Side-chain changes in a minibinder against a universal stress protein

Target, a universal stress protein from Desulfitobacteriaceae: MFKKILVATDASEYSRRALQTALNLAQKFQAEIVLLFVAYTPEAYWGYNSAYSIQITREEIEERGWLTLGAALEGIDIKNIPLKKKMIQGHPSSVILEEIANENIDLVVMGSHGYGPIAGAVLGSVSQRVLRKATCPVLIVK

Starting binder, 85 residues: GKERFYLVLKNKKILERLMNKMKELGVIAKIVPSPDGKSYHLILEVEEEKVEEVLKLILEFYAFIKEESEDDDEDFSLKIIIGEN

Predicted structure:
């Protein structure tokens, strides 16, 4: 049955509701959680998209990532659920899809929006690609 | 209040089995074709206090059906969306 749940988070209200739902499921299935933040900085890739752009070091990206994971958990009671935090740099949907295999994920849980707003869509581009390509069930919490 | 579930599978018969189980539990349920006509949506209206239990039952049902089929060519990509009405 479902024993390992991936929660993708950016500490937004959407992803925090998704995390709470995943914790409730993990309690019922006696599952563990992998809480994943994907650090995606396309501006660092292009280098010139901002007139005031500051080069973000790897250390600063990691610090922000761990702060984001901390914020995602702030005020949330994880009870006795085993929970592993991961921060990975990359394209969010690609990293999430790779982690399904890497961590033997049985269920992906994520918010409908996160990693930036997307006009005119109920689902963000990250969640849409994960829904389309995931090899396990995907739960979207709006 | 109530929460709306959208469940997506290509196999309509599996959704019909799930719909029937939900109706036995008193959950309002209907199946509609997807907008692109390539799949089906099972729409549930679930009271907020029952959301977690209904979600658990859906996932247990999926695991049972997947084990029951054991057909290597049937990939059941279950998609569940829970949101505001």
């Amino acid at each position: 049955m479902f024993k390992k749940i991936l929660v993708a988070t950016d500490a937004s209200e959407y992803s925090r509701r998704a995390l709470q739902t995943a914790l409730n499921l993990a309690q019922k299935f006696q599952a563990e959680i992998v809480l994943l933040f994907v650090a995606y900085t396309p501006e660092a890739y292009w280098g010139y998209n901002s007139a005031y752009s500051i080069q973000i070091t790897r250390e600063e990206i990691e610090e922000r990532g761990w702060l984001t994971l901390g914020a995602a958990l702030e005020g949330i009671d994880i009870k006795n659920i085993p929970l592993k935090k991961k921060m990975i740099q990359g394209h969010p949907s690609s990293v999430i899809l790779e982690e399904i295999a890497n961590e033997n994920i049985d269920l992906v849980v994520m918010g409908s929006h996160g990693y930036g707003p997307i006009a005119g869509a109920v689902l963000g581009s990250v969640s849409q690609r994960v829904l389309r390509k995931a090899t396990c069930p995907v739960l979207i919490v709006k | 209040g109530k929460e709306r579930f959208y469940l997506v599978l290509k196999n309509k018969k599996i959704l019909e089995r799930l719909m029937n189980k939900m109706k036995e539990l008193g959950v309002i349920a209907k199946i509609v074709p997807s907008p692109d006509g390539k799949s089906y949506h099972l729409i549930l209206e679930v009271e907020e206090e029952k959301v977690e239990e209904v979600l658990k039952l859906i996932l247990e049902f999926y695991a049972f059906i997947k084990e029951e089929s054991e057909d290597d060519d049937e990939d059941f990509s279950l998609k569940i969306i829970i949101g505001e009405n």

The site has two adjoining parts. Binder strand 4 pairs through backbone hydrogen bonds with the edge of a target sheet, from V138 to K142. Beside it, binder helix 2 covers a hydrophobic patch formed by target F2, L25, F29, L107 and L139, with target N24 and K28 at the rim.

All structures and outcomes here are computed, and none comes from an experiment. Each trial changes the template, the best binder so far, and is compared with it.

Trial 1. L59M+A63K+L78F alters both parts of the interface. Binder L59 rests on target F2, L25, F29 and L107, A63 grazes target M1 and F2, and L78 lies on target P137 while its backbone bonds to V138. The variant is predicted to be strongly affinity-lowering and is set aside. No reliable binding arrangement emerges. All three side chains become longer or bulkier, so crowding is plausible, but no single change can be blamed.

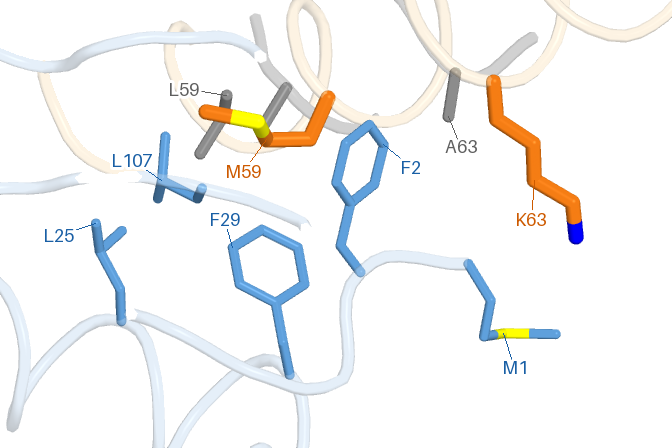
L59M and A63K near target M1, F2, L25, F29 and L107, with old side chains in gray, new ones in orange and target residues in blue. Each close-up shows one of several predicted models, with close polar atoms joined by dashes; the text follows the consensus of the predictions, so the two can differ.

Trial 2. K21L+L55I+I82V changes binder K21, which has no lasting target contact, L55, which touches target L25 and L139, and I82, which touches target L139 and pairs with the backbone of I140 and K142. The predicted interaction is essentially undisturbed, and the template stays. I55 keeps both partners, while V82 keeps the backbone bonds but leaves L139. Binder K79 gains a hydrogen bond to target L131, and helix 2 sheds some packing on target M1 and F29. These small shifts may offset one another.

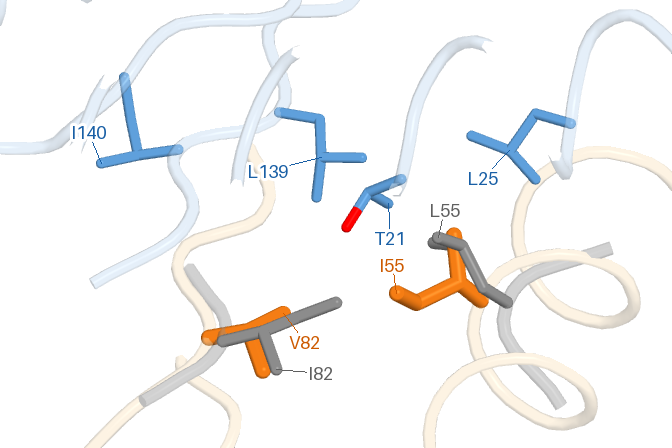
I82V and L55I beside target T21, L25, L139 and I140.

Trial 3. K79Q+I80F changes neighbors on strand 4. Binder K79 leans on target L131, and I80 covers target L139 while bonding to the backbone of V138 and I140. With these changes, the modelled binder appears to bind far less tightly, and they are dropped. Its position on the target becomes uncertain. An aromatic ring at 80 may obstruct strand pairing, although the shorter, uncharged side chain at 79 could also contribute.

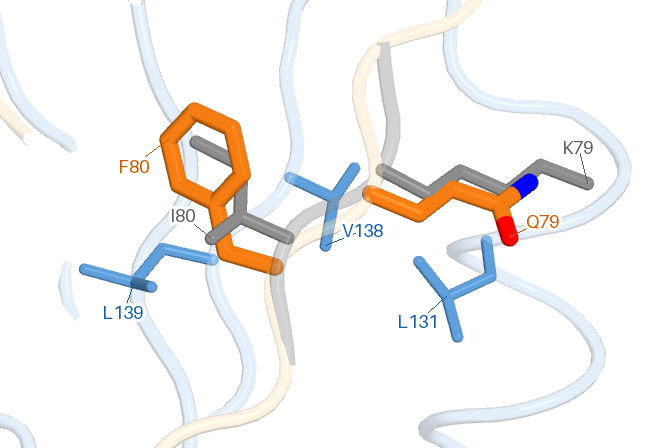
I80F and K79Q with target L131, V138 and L139.

Trial 4. I82L moves the branch point of a binder side chain that touches target L139, at a position paired with target I140 and K142. If this change were made, binding would be expected to improve, and the variant becomes the template. L82 keeps the backbone bonds but no longer packs against L139, and binder K56 loses target F29. The gain belongs to this one change, yet the contacts do not explain it.

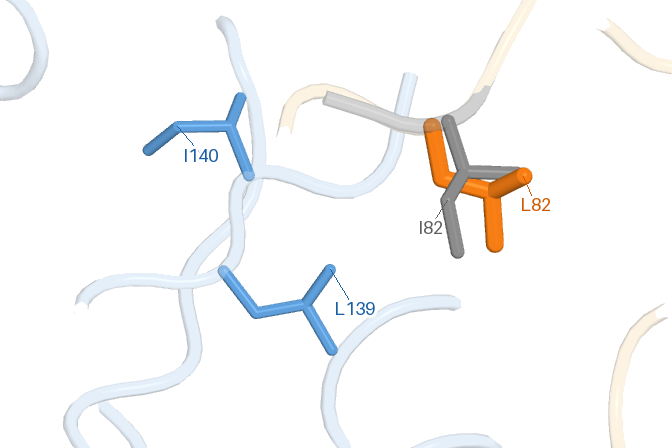
I82L next to target L139 and I140.

Trial 5. E52F+I80L replaces binder E52, which touches and hydrogen-bonds to target N24, and I80, which sits over target L139 in the paired strand. As a variant of the template, this is predicted to be a much weaker binder, and it is not kept. F52 spreads across target T21, N24 and K28 without the hydrogen bond, L80 retains the contacts of isoleucine, and binder K56 regains target F29. The ring may fit the rim poorly, or leucine may suit the strand less well than a β-branched residue does.

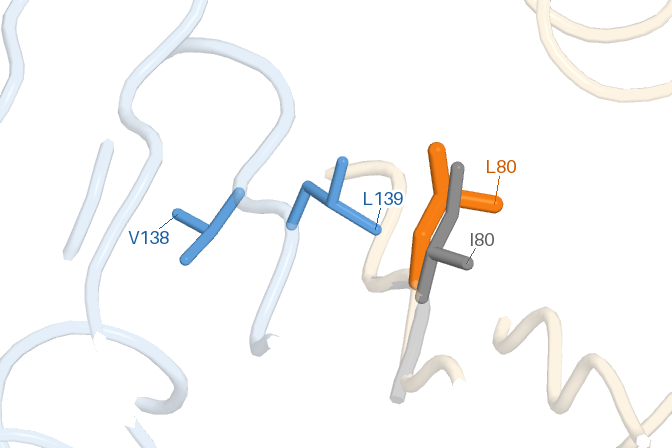
I80L against target V138 and L139.

Trial 6. E52Q removes the charge from the binder residue that hydrogen-bonds to target N24, while preserving its size. The variant is predicted to be affinity-preserving, so the template keeps E52. Q52 still lies against N24 but makes no hydrogen bond to it. Neither that bond nor the negative charge seems to be worth much, perhaps because water competes for polar groups at the rim.

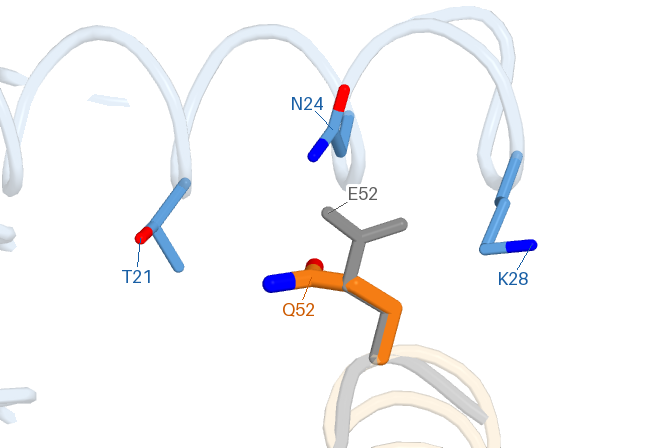
E52Q among target T21, N24 and K28.

Trial 7. Y62L+L78V+I81V shrinks three binder side chains. Y62 covers target F2 and P137, L78 bonds to the backbone of target V138, and I81 lies across target I140 and K142. Due to these changes, the predicted interaction is severely undermined, and the template stands. The variant finds no dependable placement. Removing hydrophobic bulk in three places may leave too little surface to bury, though the share of each is unknown.

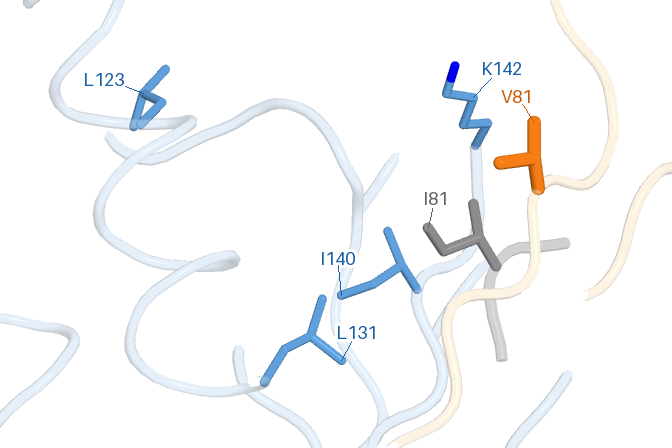
I81V with target L123, L131, I140 and K142.

Trial 8. K21I+K56V+L82V changes binder K21, which has no stable contact, K56, which lies along target K28, and L82, which pairs with target I140 and K142. With this set, the modelled binder appears to bind about as tightly, and the template is retained. I21 gains no partner, V56 still meets K28, and V82 preserves the backbone bonds, while binder L55 slips off target L25. The contact at 56 is probably nonpolar, which would explain how valine can stand in for the carbon chain of lysine.

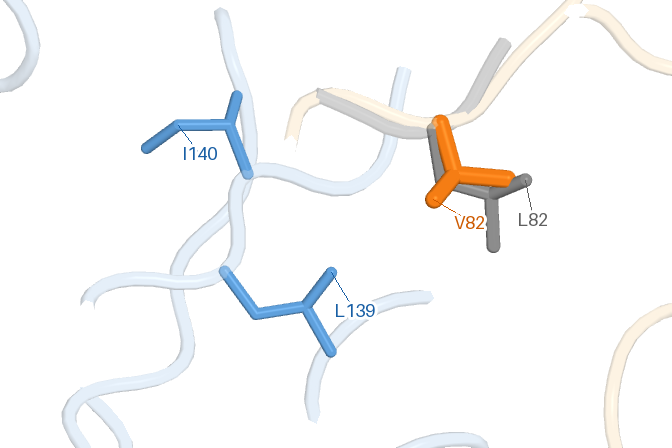
L82V beside target L139 and I140.

Trial 9. E52D+I80R+E84K involves binder E52, bonded to target N24, I80, which covers target L139, and E84, a loop residue that only brushes target K142. If these changes were made, binding would be expected to be badly compromised, so none is kept. No trustworthy complex is obtained. Arginine at 80 is the natural suspect, since it brings a charge to a hydrophobic contact, but a lysine near target K142 or the shorter acid at 52 may add to the cost.

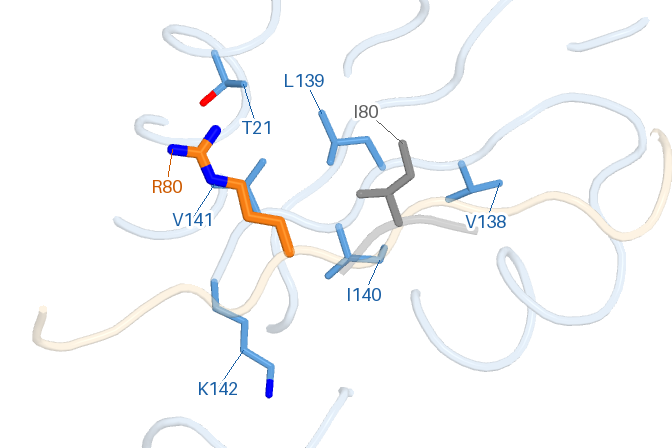
I80R, with the variant laid onto the earlier design's pose, near target T21 and V138 through K142.

Trial 10. E52L+K79R changes binder E52, the partner of target N24, and K79, which rests on target L131. This variant is predicted to be a stronger binder and becomes the template. L52 packs against target N24, L25 and K28. R79 hydrogen-bonds to the backbone of target L131, A134 and C136 and lies against L131, A134 and V138, while binder Y62 loses target F2. Arginine's guanidinium group can donate to several carbonyls at once, which suits the place where a target helix ends in a loop, and leucine extends the nonpolar face of helix 2. Either change or both may supply the gain.

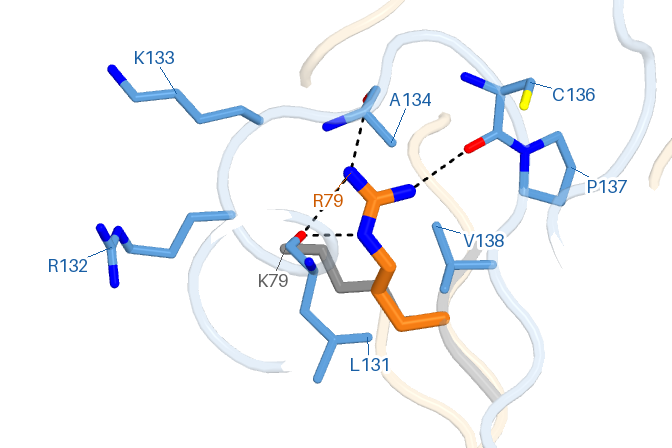
K79R with target L131, R132, K133, A134, C136, P137 and V138.

Trial 11. K13E+E45I+L52F changes binder K13 and E45, neither in regular contact with the target, and L52, which touches target N24, L25 and K28. The variant is predicted to be affinity-lowering and is discarded. Positions 13 and 45 still make no lasting contact. F52 meets target T21 and N24 but leaves L25 and K28, and the salt bridge from binder E53 to target K28 disappears. As in trial 5, the ring may fit this rim badly, although the other changes could act through the binder's fold.

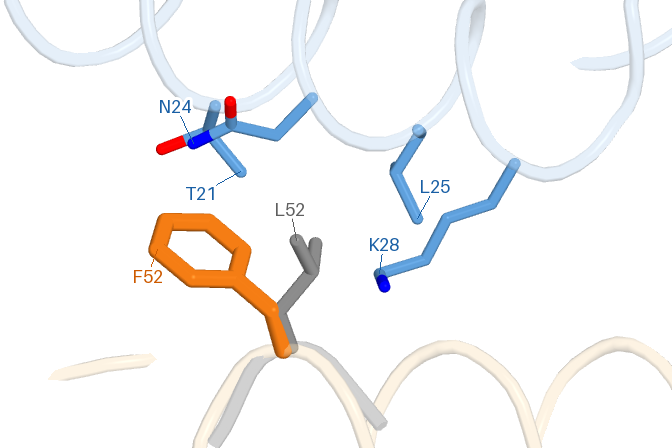
L52F among target T21, N24, L25 and K28.

Trial 12. E53D+K56F shortens binder E53, the salt-bridge partner of target K28, and replaces K56, which in this template touches target K28 and F29. The predicted interaction is largely undisturbed, and the template stays. D53 scarcely reaches K28, while F56 keeps both contacts. Binder L52 loses target L25 and K28, and E60 loses target F29. The salt bridge may be worth little, or the new ring may make up for the losses.

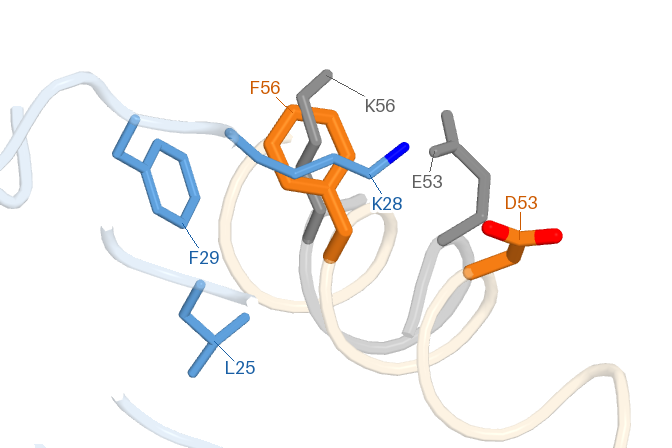
K56F and E53D facing target L25, K28 and F29.

Trial 13. L52A+I80T+L82F changes binder L52, which covers target N24, L25 and K28, together with I80 and L82, whose backbones pair with target V138, I140 and K142. With these changes, the modelled binder appears to bind much less tightly, and they are abandoned. No convincing binding mode remains. Alanine removes packing, threonine puts a hydroxyl where isoleucine covered target L139, and phenylalanine adds bulk to the strand; any of these could contribute.

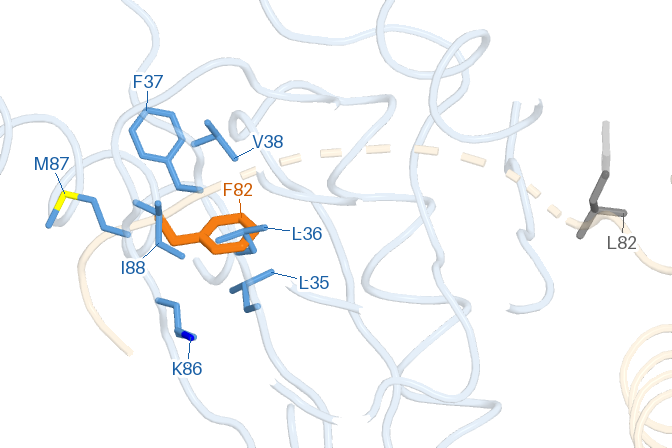
L82F, with the variant laid onto the earlier design's pose, shown with target L35 through V38 and K86 through I88.

Trial 14. R79E+L82Y replaces binder R79, bonded to the backbone of target L131, A134 and C136, and L82, paired with target I140 and K142. If both changes were made, binding would be expected to suffer greatly, so the template is kept. E79 touches only L131 and forms none of the hydrogen bonds. Y82 stays paired and adds packing on target V141, while binder L59 shifts from target L25 to P137. A carboxylate cannot donate hydrogen bonds to carbonyl oxygens, which makes R79E the likelier cause, though tyrosine is not tested alone.

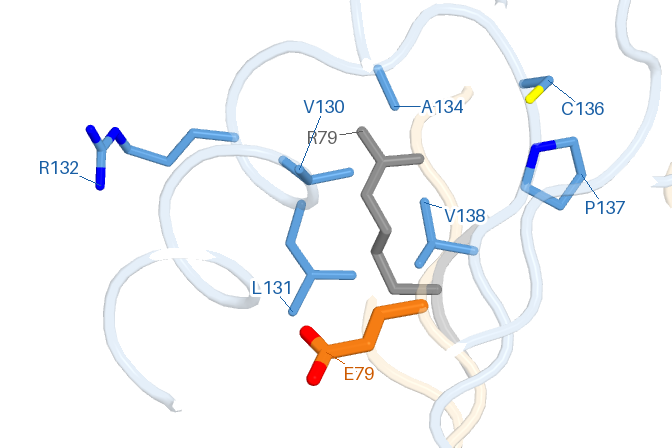
R79E with target V130, L131, R132, A134, C136, P137 and V138.

Trial 15. Y62W enlarges a binder ring that now rests on target P137 alone. The variant is predicted to be an equally effective binder, and the template keeps tyrosine. W62 reaches target F2 as well as P137, but binder L52 and L59 both lose target L25. The larger ring seems to trade packing at one end of the patch for packing at the other.

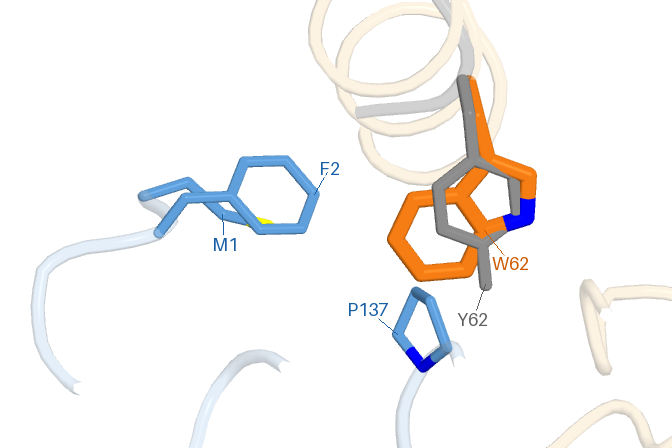
Y62W next to target M1, F2 and P137.

Trial 16. I80T+I81R alters the middle of strand 4, where binder I80 covers target L139 and I81 lies on target I140 and K142. The variant is predicted to be strongly affinity-lowering and is not carried forward. Its placement is unreliable. Side chains alternate between the faces of a sheet, so these polar replacements probably weaken hydrophobic packing on both faces, and R81 may also be repelled by target K142.

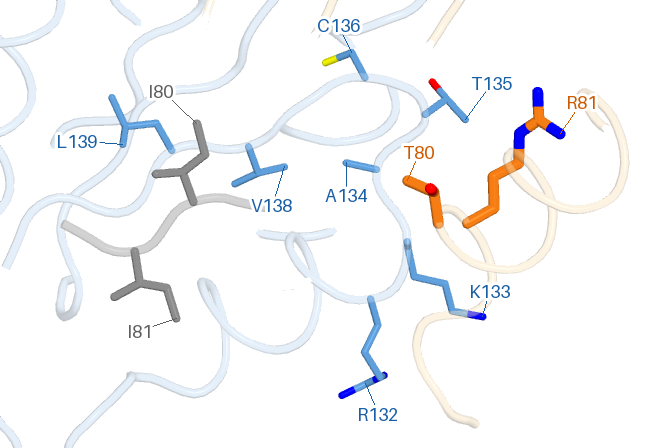
I80T and I81R, with the variant laid onto the earlier design's pose, near target R132 through C136, V138 and L139.

Trial 17. G83E adds an acidic side chain where binder G83 makes only glancing contact with target K142. The predicted interaction is practically undisturbed, and glycine stays. E83 packs against K142 without forming a salt bridge. The end of the strand apparently has room for a side chain but gains little from this one.

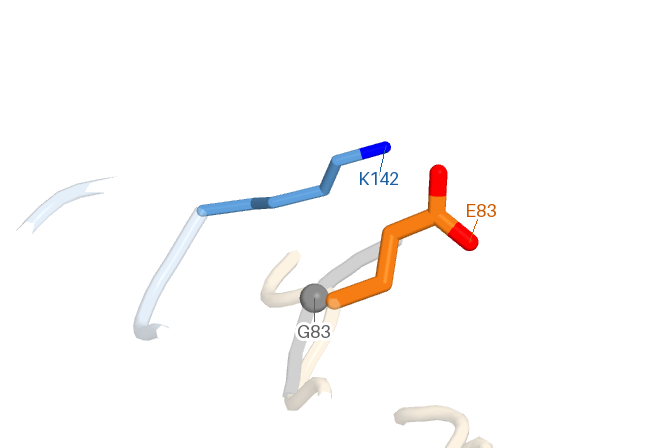
G83E beside target K142.

Trial 18. E60K+R79E+I81E changes binder E60, which touches target F29, R79, which grips the target backbone at L131, A134 and C136, and I81, which covers target I140 and K142. With these changes, the modelled binder appears to bind far less tightly, and the template stands. No well-defined complex forms. Glutamate at 79 again removes the hydrogen-bond donor, and at 81 it puts a charge against hydrophobic I140, a likely cost despite the nearby lysine. The part played by E60K cannot be separated.

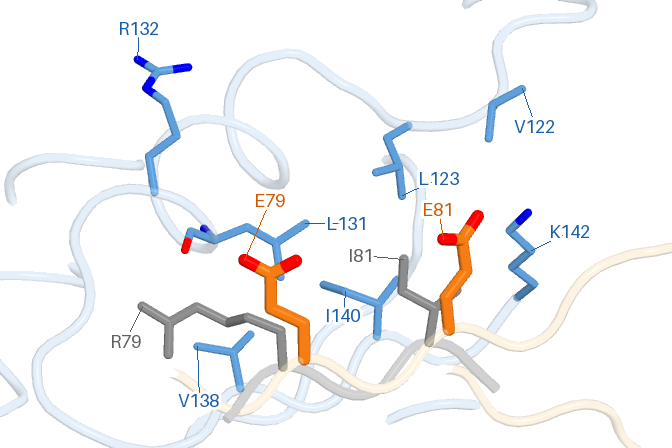
R79E and I81E, with the variant laid onto the earlier design's pose, near target L123, L131, R132, V138, I140 and K142.

Trial 19. Y62W+F76L+L82V changes binder Y62, on target P137, F76, a loop residue without a persistent target contact, and L82, paired with target I140 and K142. If these changes were made, binding would be expected to improve, and the variant becomes the template. W62 spans target F2 and P137, L76 gains no contact, V82 keeps the backbone bonds, and binder L55 loses target L25. Y62W is neutral alone, and L82V appears earlier in neutral company. F76L or the combination may therefore matter, but the contacts do not settle the cause.

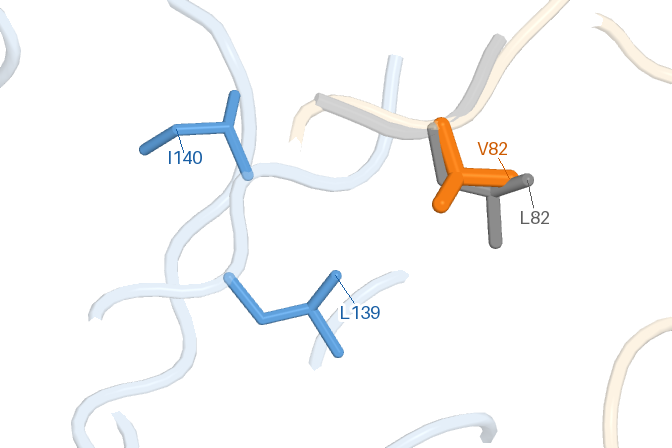
L82V alongside target L139 and I140.

The variant from trial 19 is the best design overall. It differs from the start by E52L+Y62W+F76L+K79R+I82V, has a confidently modelled interface, and is predicted to bind far better.

Final binder: GKERFYLVLKNKKILERLMNKMKELGVIAKIVPSPDGKSYHLILEVEEEKVLEVLKLILEFWAFIKEESEDDDEDLSLRIIVGEN

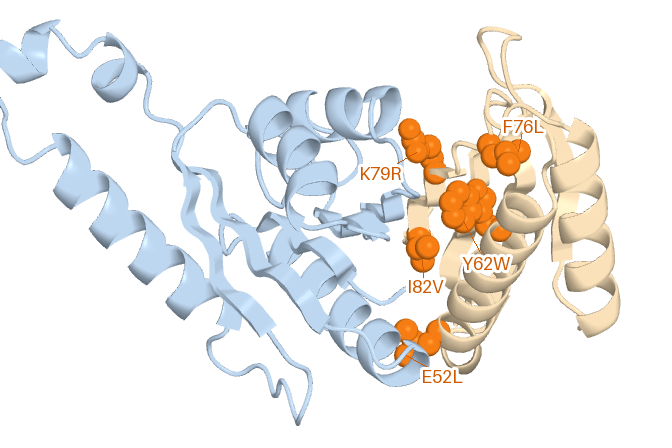
The final complex, with the target in pale blue, the binder in pale orange and side chains that differ from the start as orange spheres.

The predictions favor a binder that extends the target's sheet, with positions 78, 80 and 82 bonding to the backbone of target V138, I140 and K142. Isoleucine is favored at 80, over target L139, and at 81, over target I140. Every variant that replaces either fares much worse, although each carries other changes too. Position 82 accepts leucine or valine, and 78 is best left as leucine. At 79, arginine offers hydrogen bonds to the backbone of target L131, A134 and C136.

On helix 2, the predictions favor leucine at 59 in the patch of target F2, L25, F29 and L107, an aliphatic residue at 55 against target L139, and an aromatic ring at 62 against target F2 and P137. Leucine suits 52, beside target N24 and K28, while 53 and 56 on the helix and 83 on the strand appear tolerant. The changes to avoid, judging from variants with several changes each, are an acid at 79, polar or charged side chains at 80 and 81, and aromatic rings at 52, 80 or 82.